Side-chain replacements in a nanobody against a putative pterin-4-alpha-carbinolamine dehydratase

The target was a bacterial protein annotated as a putative pterin-4-alpha-carbinolamine dehydratase. Its site combined one face of a helix, neighboring beta strands and the adjoining loops.

Target sequence: MKPLLDLATVTEQLARRSGWCISSNHKVIEKSFVFDTFPAAFSFMTRVAFWAECNDHHPDWRNVYNRVEVRLTTHDSGGLTQNDLDLAQMMDTLIEA

Starting nanobody: EVQLVESGGGLVKPGGSLRLSCAASGRSLSSYYLAWFRQAPGKEREFVSAIYNDGIKVYADSVKGRFTISRDNAKNSLYLQMNSLRAEDTAVYYCAALPVSPDDEPEPANNYWGQGTLVTVSS

Computed backbone of the complex, before any changes:
């Protein structure tokens, strides 16, 4: 069971990113990713899937056409862990490249 | 679009106090939680304190017990009371509005930052 991050750590790391929101109960971070086309959105999800499987940490997400709505949390820990912030960083890296 | 303007910075001796203010204008801050960050010369920006919409206040370890964050929703303002100031508190202090997930249809979520106000703690 991964340790929960304190809220100060979450706040500090989220402030370094763009587009990530914290839930009102502070246990989930969310971001909506918008692409030019459905294949671009699907490709993003496929690239994330490889990382997620290698790291045994998977997003709760949905895709409608060119939009991928992502929710990150660590269910076994009941909130946010470093795994969630690492996945957020990985997702941001993919759209920066 | 949210605009944030800090004020209240200045020169103070060690052990002194200052109160920083941040006036927010533009769209409502109901979808944001508010925070103070600071950046000393040659260092990266670091977290100081945040206050969430539910009133929970969070502080970096380096300022706990000395700094108090508060907000006034009627005036759309954020405050930082800084007591027992030390030389290492010298920095440009930034106000930030950070997004909270809305219950209604989401919009693009941006962080908003003020221009900063300089605090110098020196003998």
């Amino acid at each position: 069971m991964k340790p929960l991050l304190d809220l100060a750590t979450v706040t500090e790391q989220l402030a370094r990113r763009s587009g990530w929101c914290i839930s009102s109960n502070h246990k989930v971070i969310e971001k909506s990713f918008v692409f030019d086309t459905f294949p671009a959105a699907f490709s993003f999800m496929t690239r994330v899937a490889f990382w997620a499987e290698c790291n045994d940490h998977h997003p709760d997400w949905r895709n409608v056409y060119n939009r991928v709505e992502v929710r990150l949390t660590t269910h076994d820990s009941g909130g946010l862990t470093q795994n969630d912030l690492d996945l957020a960083q990985m997702m941001d890296t993919l759209i920066e490249a | 679009e949210v605009q944030l303007v800090e004020s209240g910075g200045g020169l103070v001796k060690p052990g002194g106090s200052l109160r920083l203010s941040c006036a927010a204008s533009g769209r409502s801050l109901s979808s944001y939680y508010l925070a103070w960050f600071r950046q000393a010369p040659g260092k990266e920006r670091e977290f100081v304190s945040a206050i969430y919409n539910d009133g929970i206040k969070v502080y970096a370890d380096s300022v706990k017990g000395r700094f108090t964050i508060s907000r006034d929703n009627a005036k759309n303002s954020l405050y930082l009371q800084m007591n027992s100031l030390r030389a290492e508190d010298t920095a440009v202090y930034y106000c930030a509005a950070l997004p909270v997930s809305p219950d209604d249809e989401p919009e693009p979520a941006n962080n908003y930052w003020g221009q900063g106000t300089l605090v110098t703690v020196s003998s």

Nothing here was measured experimentally; the structures and binding effects were all computed. Numbering runs sequentially along each chain, not by an antibody scheme, and residues belong to the nanobody unless assigned to the target. Each candidate was built on the template, the best design so far.

At the start, framework residues Phe37, Phe47 and Trp113 lay against the target helix, and Glu44 formed a salt bridge with target Arg16. CDR1 and CDR2 covered a patch around target Leu7, Thr11, Ile22 and His26. In CDR3, Pro99 and Ser101 paired their backbones with that of target Ile22.

Asp54→Thr + Ala109→Thr, placed in the starting template, was predicted to be unfavorable to binding. In CDR3, Ala109 had made a backbone hydrogen bond with target Gly19, which the branched threonine only grazed. Position 54 in CDR2 stayed marginal, while nearby Ile56 lost its packing against target His26. Neither replacement was kept.

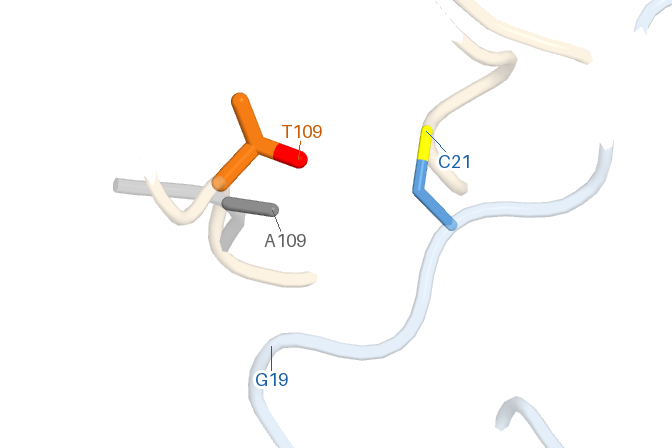
Ala109→Thr beside target Gly19 and Cys21, with the old side chain gray, the new one orange and target residues blue. In every panel, a dashed line is a polar contact in that particular model; the discussion ignores those that don't recur across predictions.

With Ala109→Tyr + Asn111→Tyr, the modelled complex seemed far more loosely bound. Both original CDR3 residues had hydrogen-bonded to the target backbone, Ala109 at Gly19 and Asn111 at Ala15 and Arg17. Two large rings may have crowded the end of the helix, but this discarded candidate gave no reliable pose to inspect.

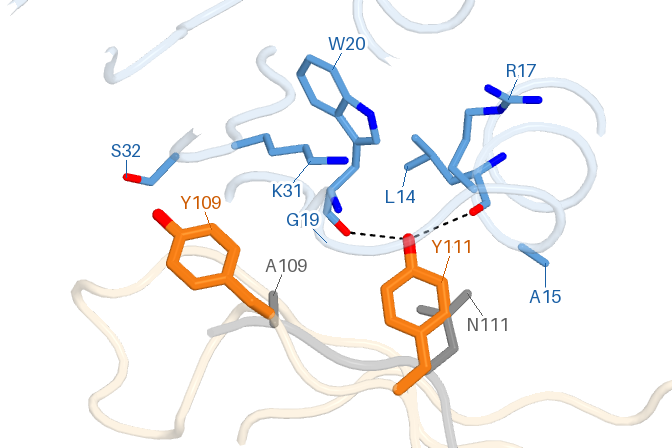
Ala109→Tyr + Asn111→Tyr near target Ala15, Arg17 and Gly19.

For Tyr33→His + Asn110→Pro, predicted affinity stayed about level, so the template stood. In CDR1, histidine kept tyrosine's packing on target Ile22 and traded target Thr11 for hydrogen bonds to the backbone of target Ile22 and Ser23. Position 110 gave up only a glancing contact. The loss of the bonds from Ser101 to target Glu30 and from Ala109 to target Gly19 may have offset the gains.

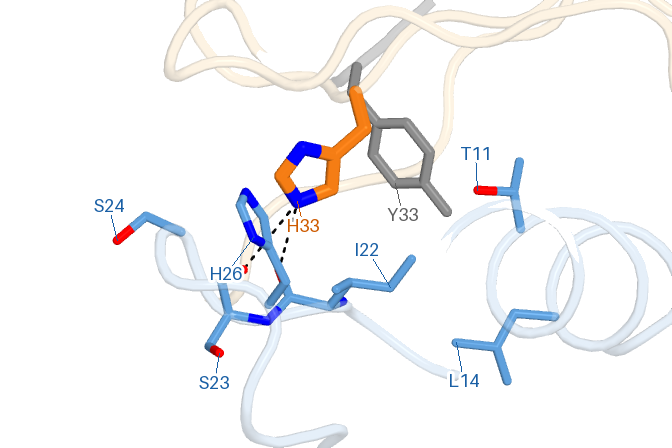
Tyr33→His with target Thr11, Ile22 and Ser23.

The prediction for Tyr52→Leu + Val58→Tyr was strongly unfavorable to binding, and the pair was dropped. In CDR2, Tyr52 had spanned target Leu7, Ile22 and His26 and bonded to target Thr11, while Val58 had rested on target Leu7 and Ala8. No dependable pose emerged; either removing the first ring or adding the second could have spoiled the fit.

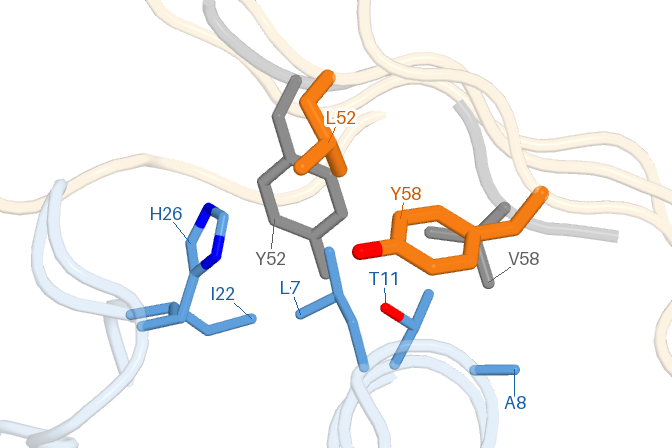
Tyr52→Leu + Val58→Tyr around target Leu7, Ala8 and Ile22.

With Tyr33→Asn + Ala109→Asn, the computed complex seemed about as tightly bound, and the template was unchanged. Asn33 only brushed target Ile22, where the ring had packed, whereas Asn109 exchanged a backbone bond for packing against target Gly19 and Cys21. Asp54 also gained a hydrogen bond to target His26. Position 33 apparently did not require an aromatic ring.

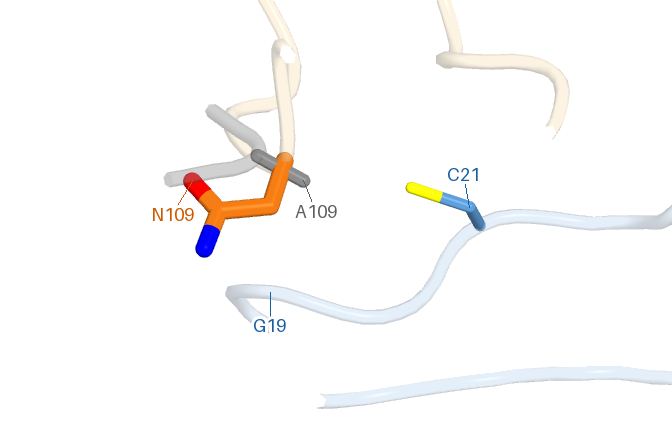
Ala109→Asn next to target Gly19 and Cys21.

For Tyr52→Gln + Ser101→Ile, expected affinity fell far below the template's, and no trustworthy pose was found. Glutamine put a flexible polar group where a ring had covered a largely hydrophobic patch. Isoleucine removed the hydroxyl from a serine that had bonded to target Glu30, adding bulk beside the paired backbones. Either could have been responsible, and neither was retained.

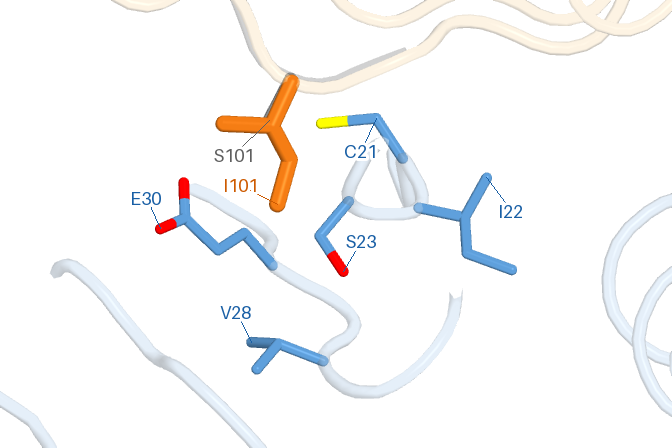
Ser101→Ile near target Ile22, Ser23 and Glu30.

Tyr52→Phe + Ile56→Leu, placed in the template, was predicted to favor binding. Phenylalanine preserved the packing on target Leu7, Ile22 and His26 without the hydrogen bond to target Thr11, suggesting that the ring mattered more than the hydroxyl. Leu56 still met target His26, and Phe37 gained contact with target Glu12. Both replacements entered the template, their contributions unresolved.

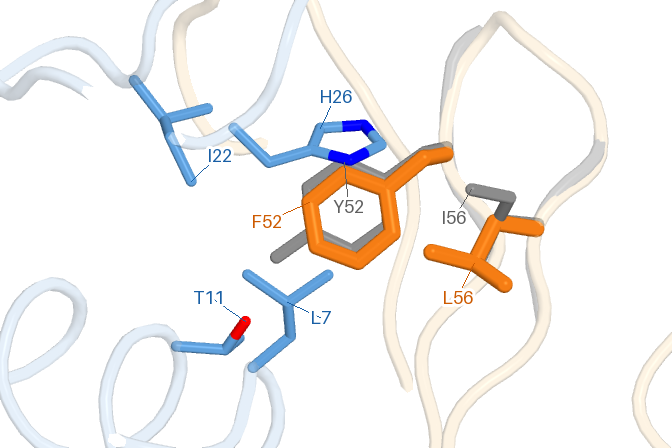
Tyr52→Phe + Ile56→Leu with target Leu7, Thr11, Ile22 and His26.

With Val100→Leu + Asn111→Gln, the modelled complex seemed about as tight as before. The longer amide kept asparagine's bonds to the backbone of target Ala15 and Arg17 and reached that of target Leu14, while position 100 remained peripheral. However, Leu98 came off target Ala15 and Phe52 off target Ile22, perhaps cancelling the benefit. The pair was not adopted.

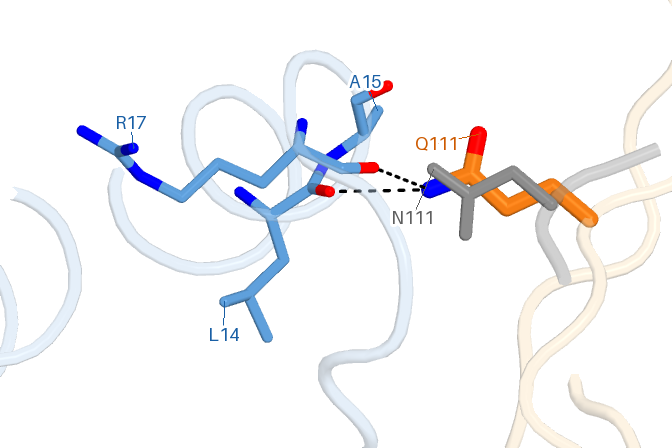
Asn111→Gln beside target Leu14, Ala15 and Arg17.

For Asn53→Arg + Pro106→Ile, predicted affinity improved, and this candidate became the template. Neither old residue had held a steady contact. Arg53 in CDR2 now hydrogen-bonded to target Ser24, and Ile106 in CDR3 lay across target Glu30, Lys31, Ser32, Glu69 and Arg71. Long charged side chains have nonpolar stems, which plausibly suited isoleucine, although its effect was not isolated from arginine's.

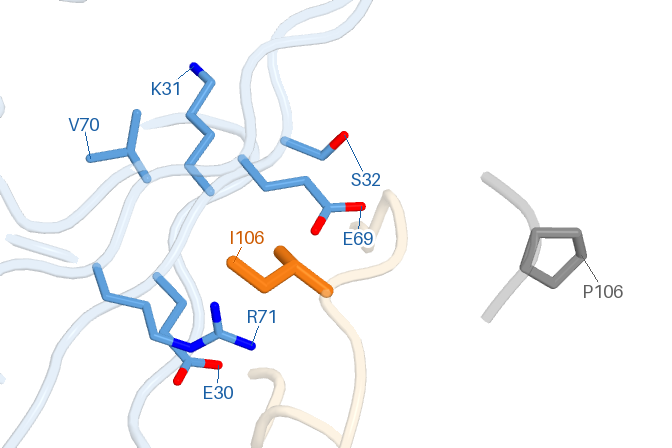
Pro106→Ile near target Glu30, Ser32, Glu69 and Arg71, with the old binder laid onto the new pose.

In the computation, Arg53→Asn + Asn111→Tyr seemed unfavorable to binding and was set aside. The reversion removed the bond to target Ser24. Tyr111 packed along the helix end and bonded to the backbone of target Leu14 and Trp20 in place of asparagine's partners. Yet the Glu44 salt bridge disappeared, along with helix contacts from Phe37 and Leu98, so the ring may have settled in at its neighbors' expense.

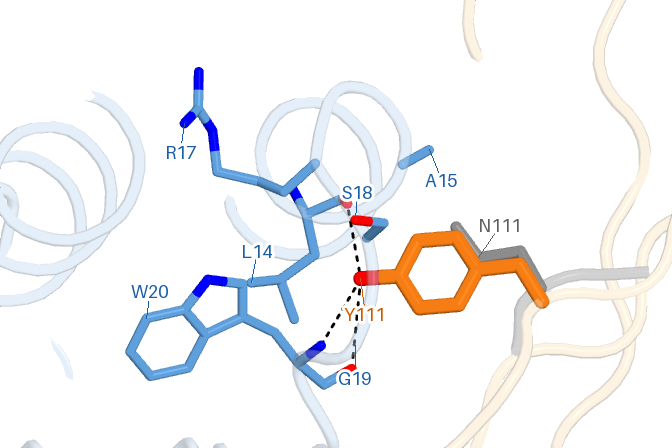
Asn111→Tyr with target Leu14, Ala15, Arg17 and Trp20.

With Asp54→Arg + Val100→Asp + Ile106→Thr + Glu107→Gly, the predicted complex seemed much looser, and the template stayed. The smaller, more polar Thr106 let go of the strands, and charged Asp100 only skimmed target Ile22, where valine had packed. Positions 54 and 107 had been marginal already. Lost hydrophobic packing was a likely cause, though the Glu44 salt bridge and the Arg53 hydrogen bond also went.

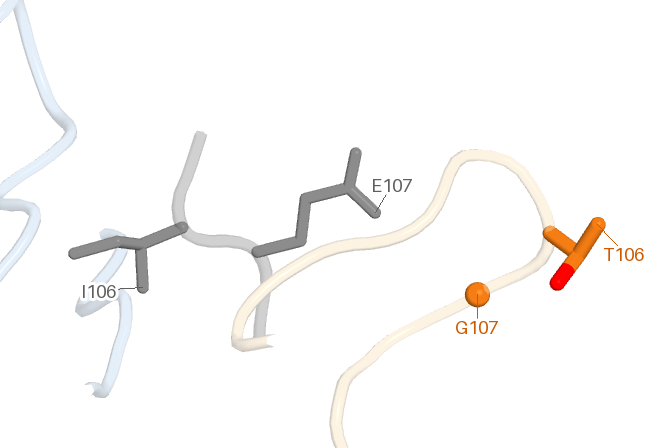
Ile106→Thr + Glu107→Gly, with the old binder laid onto the new pose and no target residue close enough to draw.

For Leu29→Ile + Tyr33→Leu + Pro102→Asp + Asp104→Gly, computed affinity rose, and all four were carried forward. Ile29 remained off the interface, Leu33 kept its packing on target Thr11 but not Ile22, and position 102 stayed peripheral. Gly104 made a backbone hydrogen bond to target Arg71, where aspartate had no steady contact. Arg53 lost its bond, but Asp54 bonded to target His26, Ser101 to the backbone of target Ser24, and Asn111 to that of target Leu14. Removing a proline and adding a glycine may have let CDR3 sit more comfortably.

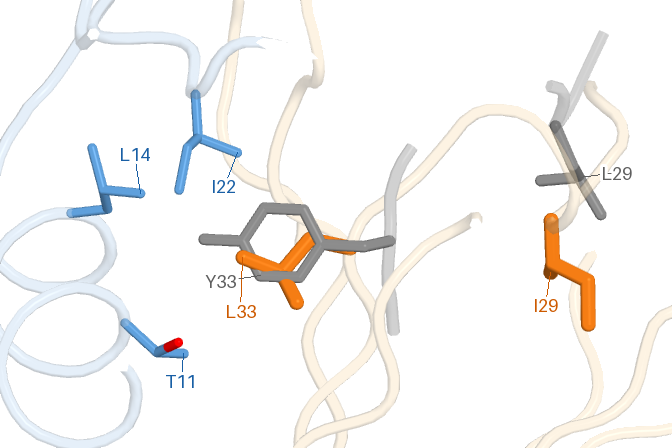
Leu29→Ile + Tyr33→Leu shown with target Thr11, Leu14 and Ile22.

Leu98→Val + Glu105→Asn, placed in this template, was predicted to be highly unfavorable to binding and was dropped. Leu98 had covered target Ala15, which the shorter valine might not reach. Glu105 had sat near the like-charged target Glu69, but any relief from neutralizing it did not rescue the pair. Without a credible pose, the cause remained open.

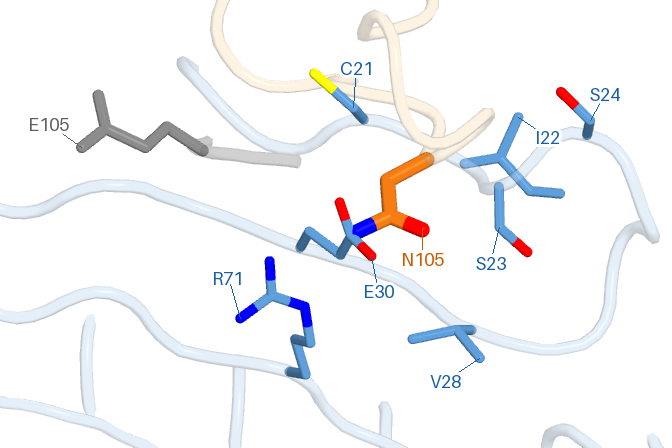
Glu105→Asn near target Glu30 and Arg71, with the variant laid onto the earlier design's pose.

With Pro99→Gln + Ala109→Ser, the modelled complex seemed more loosely bound, so neither was kept. Gln99 retained proline's packing on target Cys21 and its backbone bond to target Ile22, and Ser109 turned a faint contact into a bond to the backbone of target Gly19. Those local contacts did not explain the decline, though Asn111's lost bonds to target Ala15 and Arg17 might.

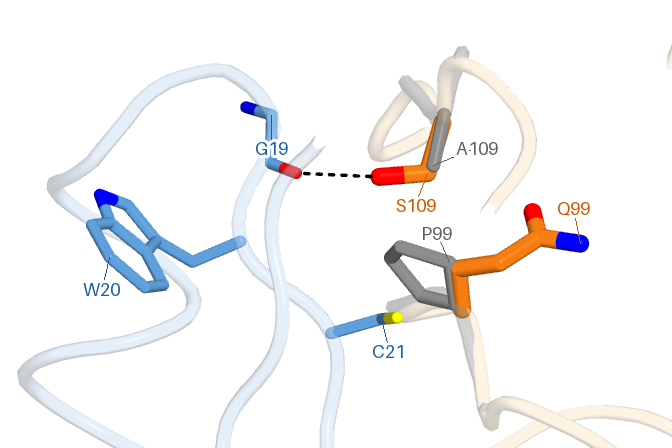
Pro99→Gln + Ala109→Ser beside target Gly19, Trp20 and Cys21.

For Phe52→Ser + Glu105→His, predicted affinity dropped sharply, and the template held. Serine gave up the ring's packing on target Leu7 and His26, the pose shifted, and Asp54 and Leu56 also lost their hold on that histidine. His105 removed the like-charge pairing but only grazed target Glu30, and Gly104 lost its bond. The result fitted a role for the ring in seating CDR2.

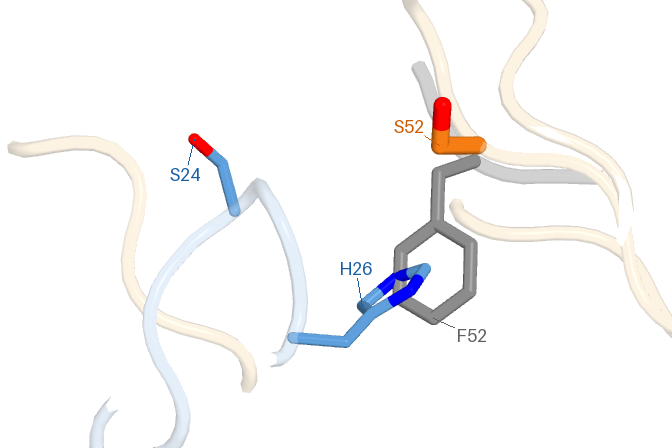
Phe52→Ser near target Ser24 and His26, with the old binder laid onto the new pose.

Pro99→Val + Glu105→Asn seemed unfavorable to binding in the model and was not adopted. Valine still touched target Cys21 but lost the backbone bond to target Ile22, perhaps because proline's rigidity had shaped the loop. Asn105 had no steady contact, and its neighbors Gly104 and Ile106 both disengaged from target Arg71. Again, a candidate without the apparent charge conflict fared worse.

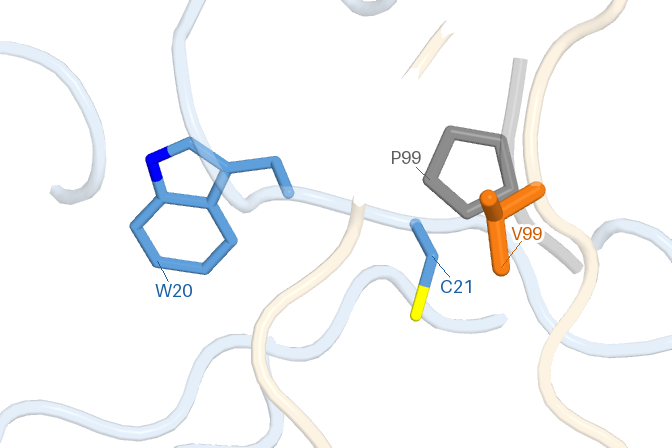
Pro99→Val next to target Trp20 and Cys21.

With Asp54→Phe + Leu56→Trp, the computed complex seemed far looser, and the candidate was discarded. Aspartate had hydrogen-bonded to target His26 while leucine packed against it. Phe54 found no lasting partner and Trp56 merely brushed target Leu7, suggesting that large rings fitted this rim poorly.

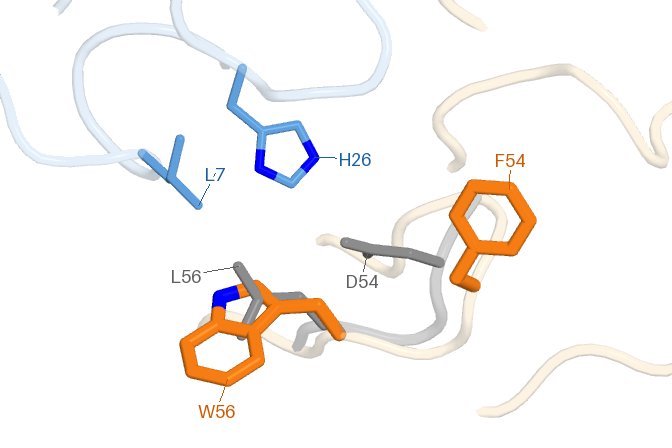
Asp54→Phe + Leu56→Trp with target Leu7 and His26.

For Leu33→Ser + Asp54→Gln + Val58→Phe + Pro99→Trp, expected affinity was greatly diminished. The replacements shortened the side chain on target Thr11, altered the partner of target His26, and added bulk near the helix and at the backbone pairing. No convincing pose resulted, so the loss could not be apportioned.

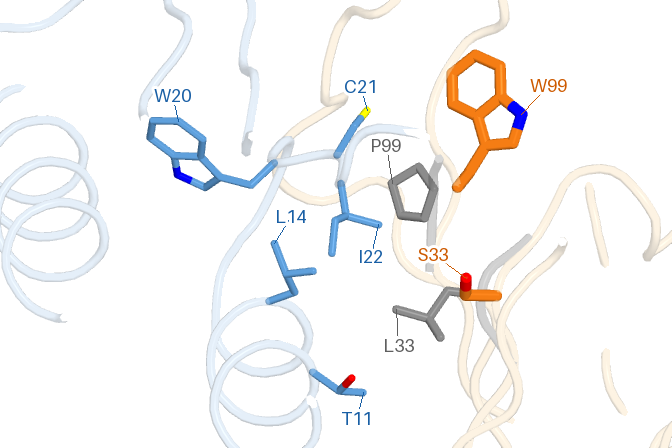
Leu33→Ser + Pro99→Trp near target Thr11, Cys21 and Ile22, with the variant laid onto the earlier design's pose.

The best design overall carried Leu29→Ile + Tyr33→Leu + Tyr52→Phe + Asn53→Arg + Ile56→Leu + Pro102→Asp + Asp104→Gly + Pro106→Ile. It was predicted to bind far better than the starting nanobody, with a confidently modelled interface.

Final sequence: EVQLVESGGGLVKPGGSLRLSCAASGRSISSYLLAWFRQAPGKEREFVSAIFRDGLKVYADSVKGRFTISRDNAKNSLYLQMNSLRAEDTAVYYCAALPVSDDGEIEPANNYWGQGTLVTVSS

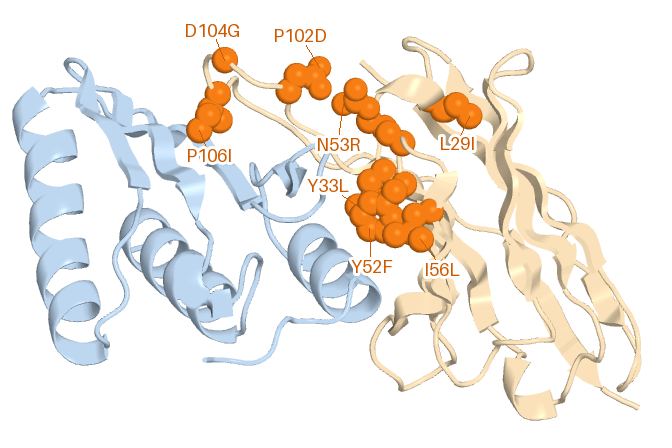
The final complex, with the target pale blue, the binder pale orange and side chains that differ from the start as orange spheres.

Because replacements always came in groups, the preferences at single positions remained inferences. Along the target helix, the predictions favored designs that kept hydrophobic cover from Phe37, Phe47, Leu98 and Trp113, the Glu44 salt bridge, and an amide at 111 to bond with the exposed backbone. Around target Leu7 and His26, they favored an aromatic ring at 52, aspartate at 54 and a medium aliphatic side chain at 56, while position 33 was more permissive. Along the strands, they favored Pro99 and Ser101 for backbone pairing, an aliphatic residue at 100, flexible glycine at 104 and hydrophobic isoleucine at 106.

The predictions disfavored candidates that removed the ring at 52, replaced Pro99, shortened Leu98, made 100 and 106 polar, or put large aromatics at 54, 56, 58 or 111. They also gave no support to replacing Glu105, despite its like-charged neighbor on the target. New contacts generally seemed to help when the existing hold on the helix and strand survived.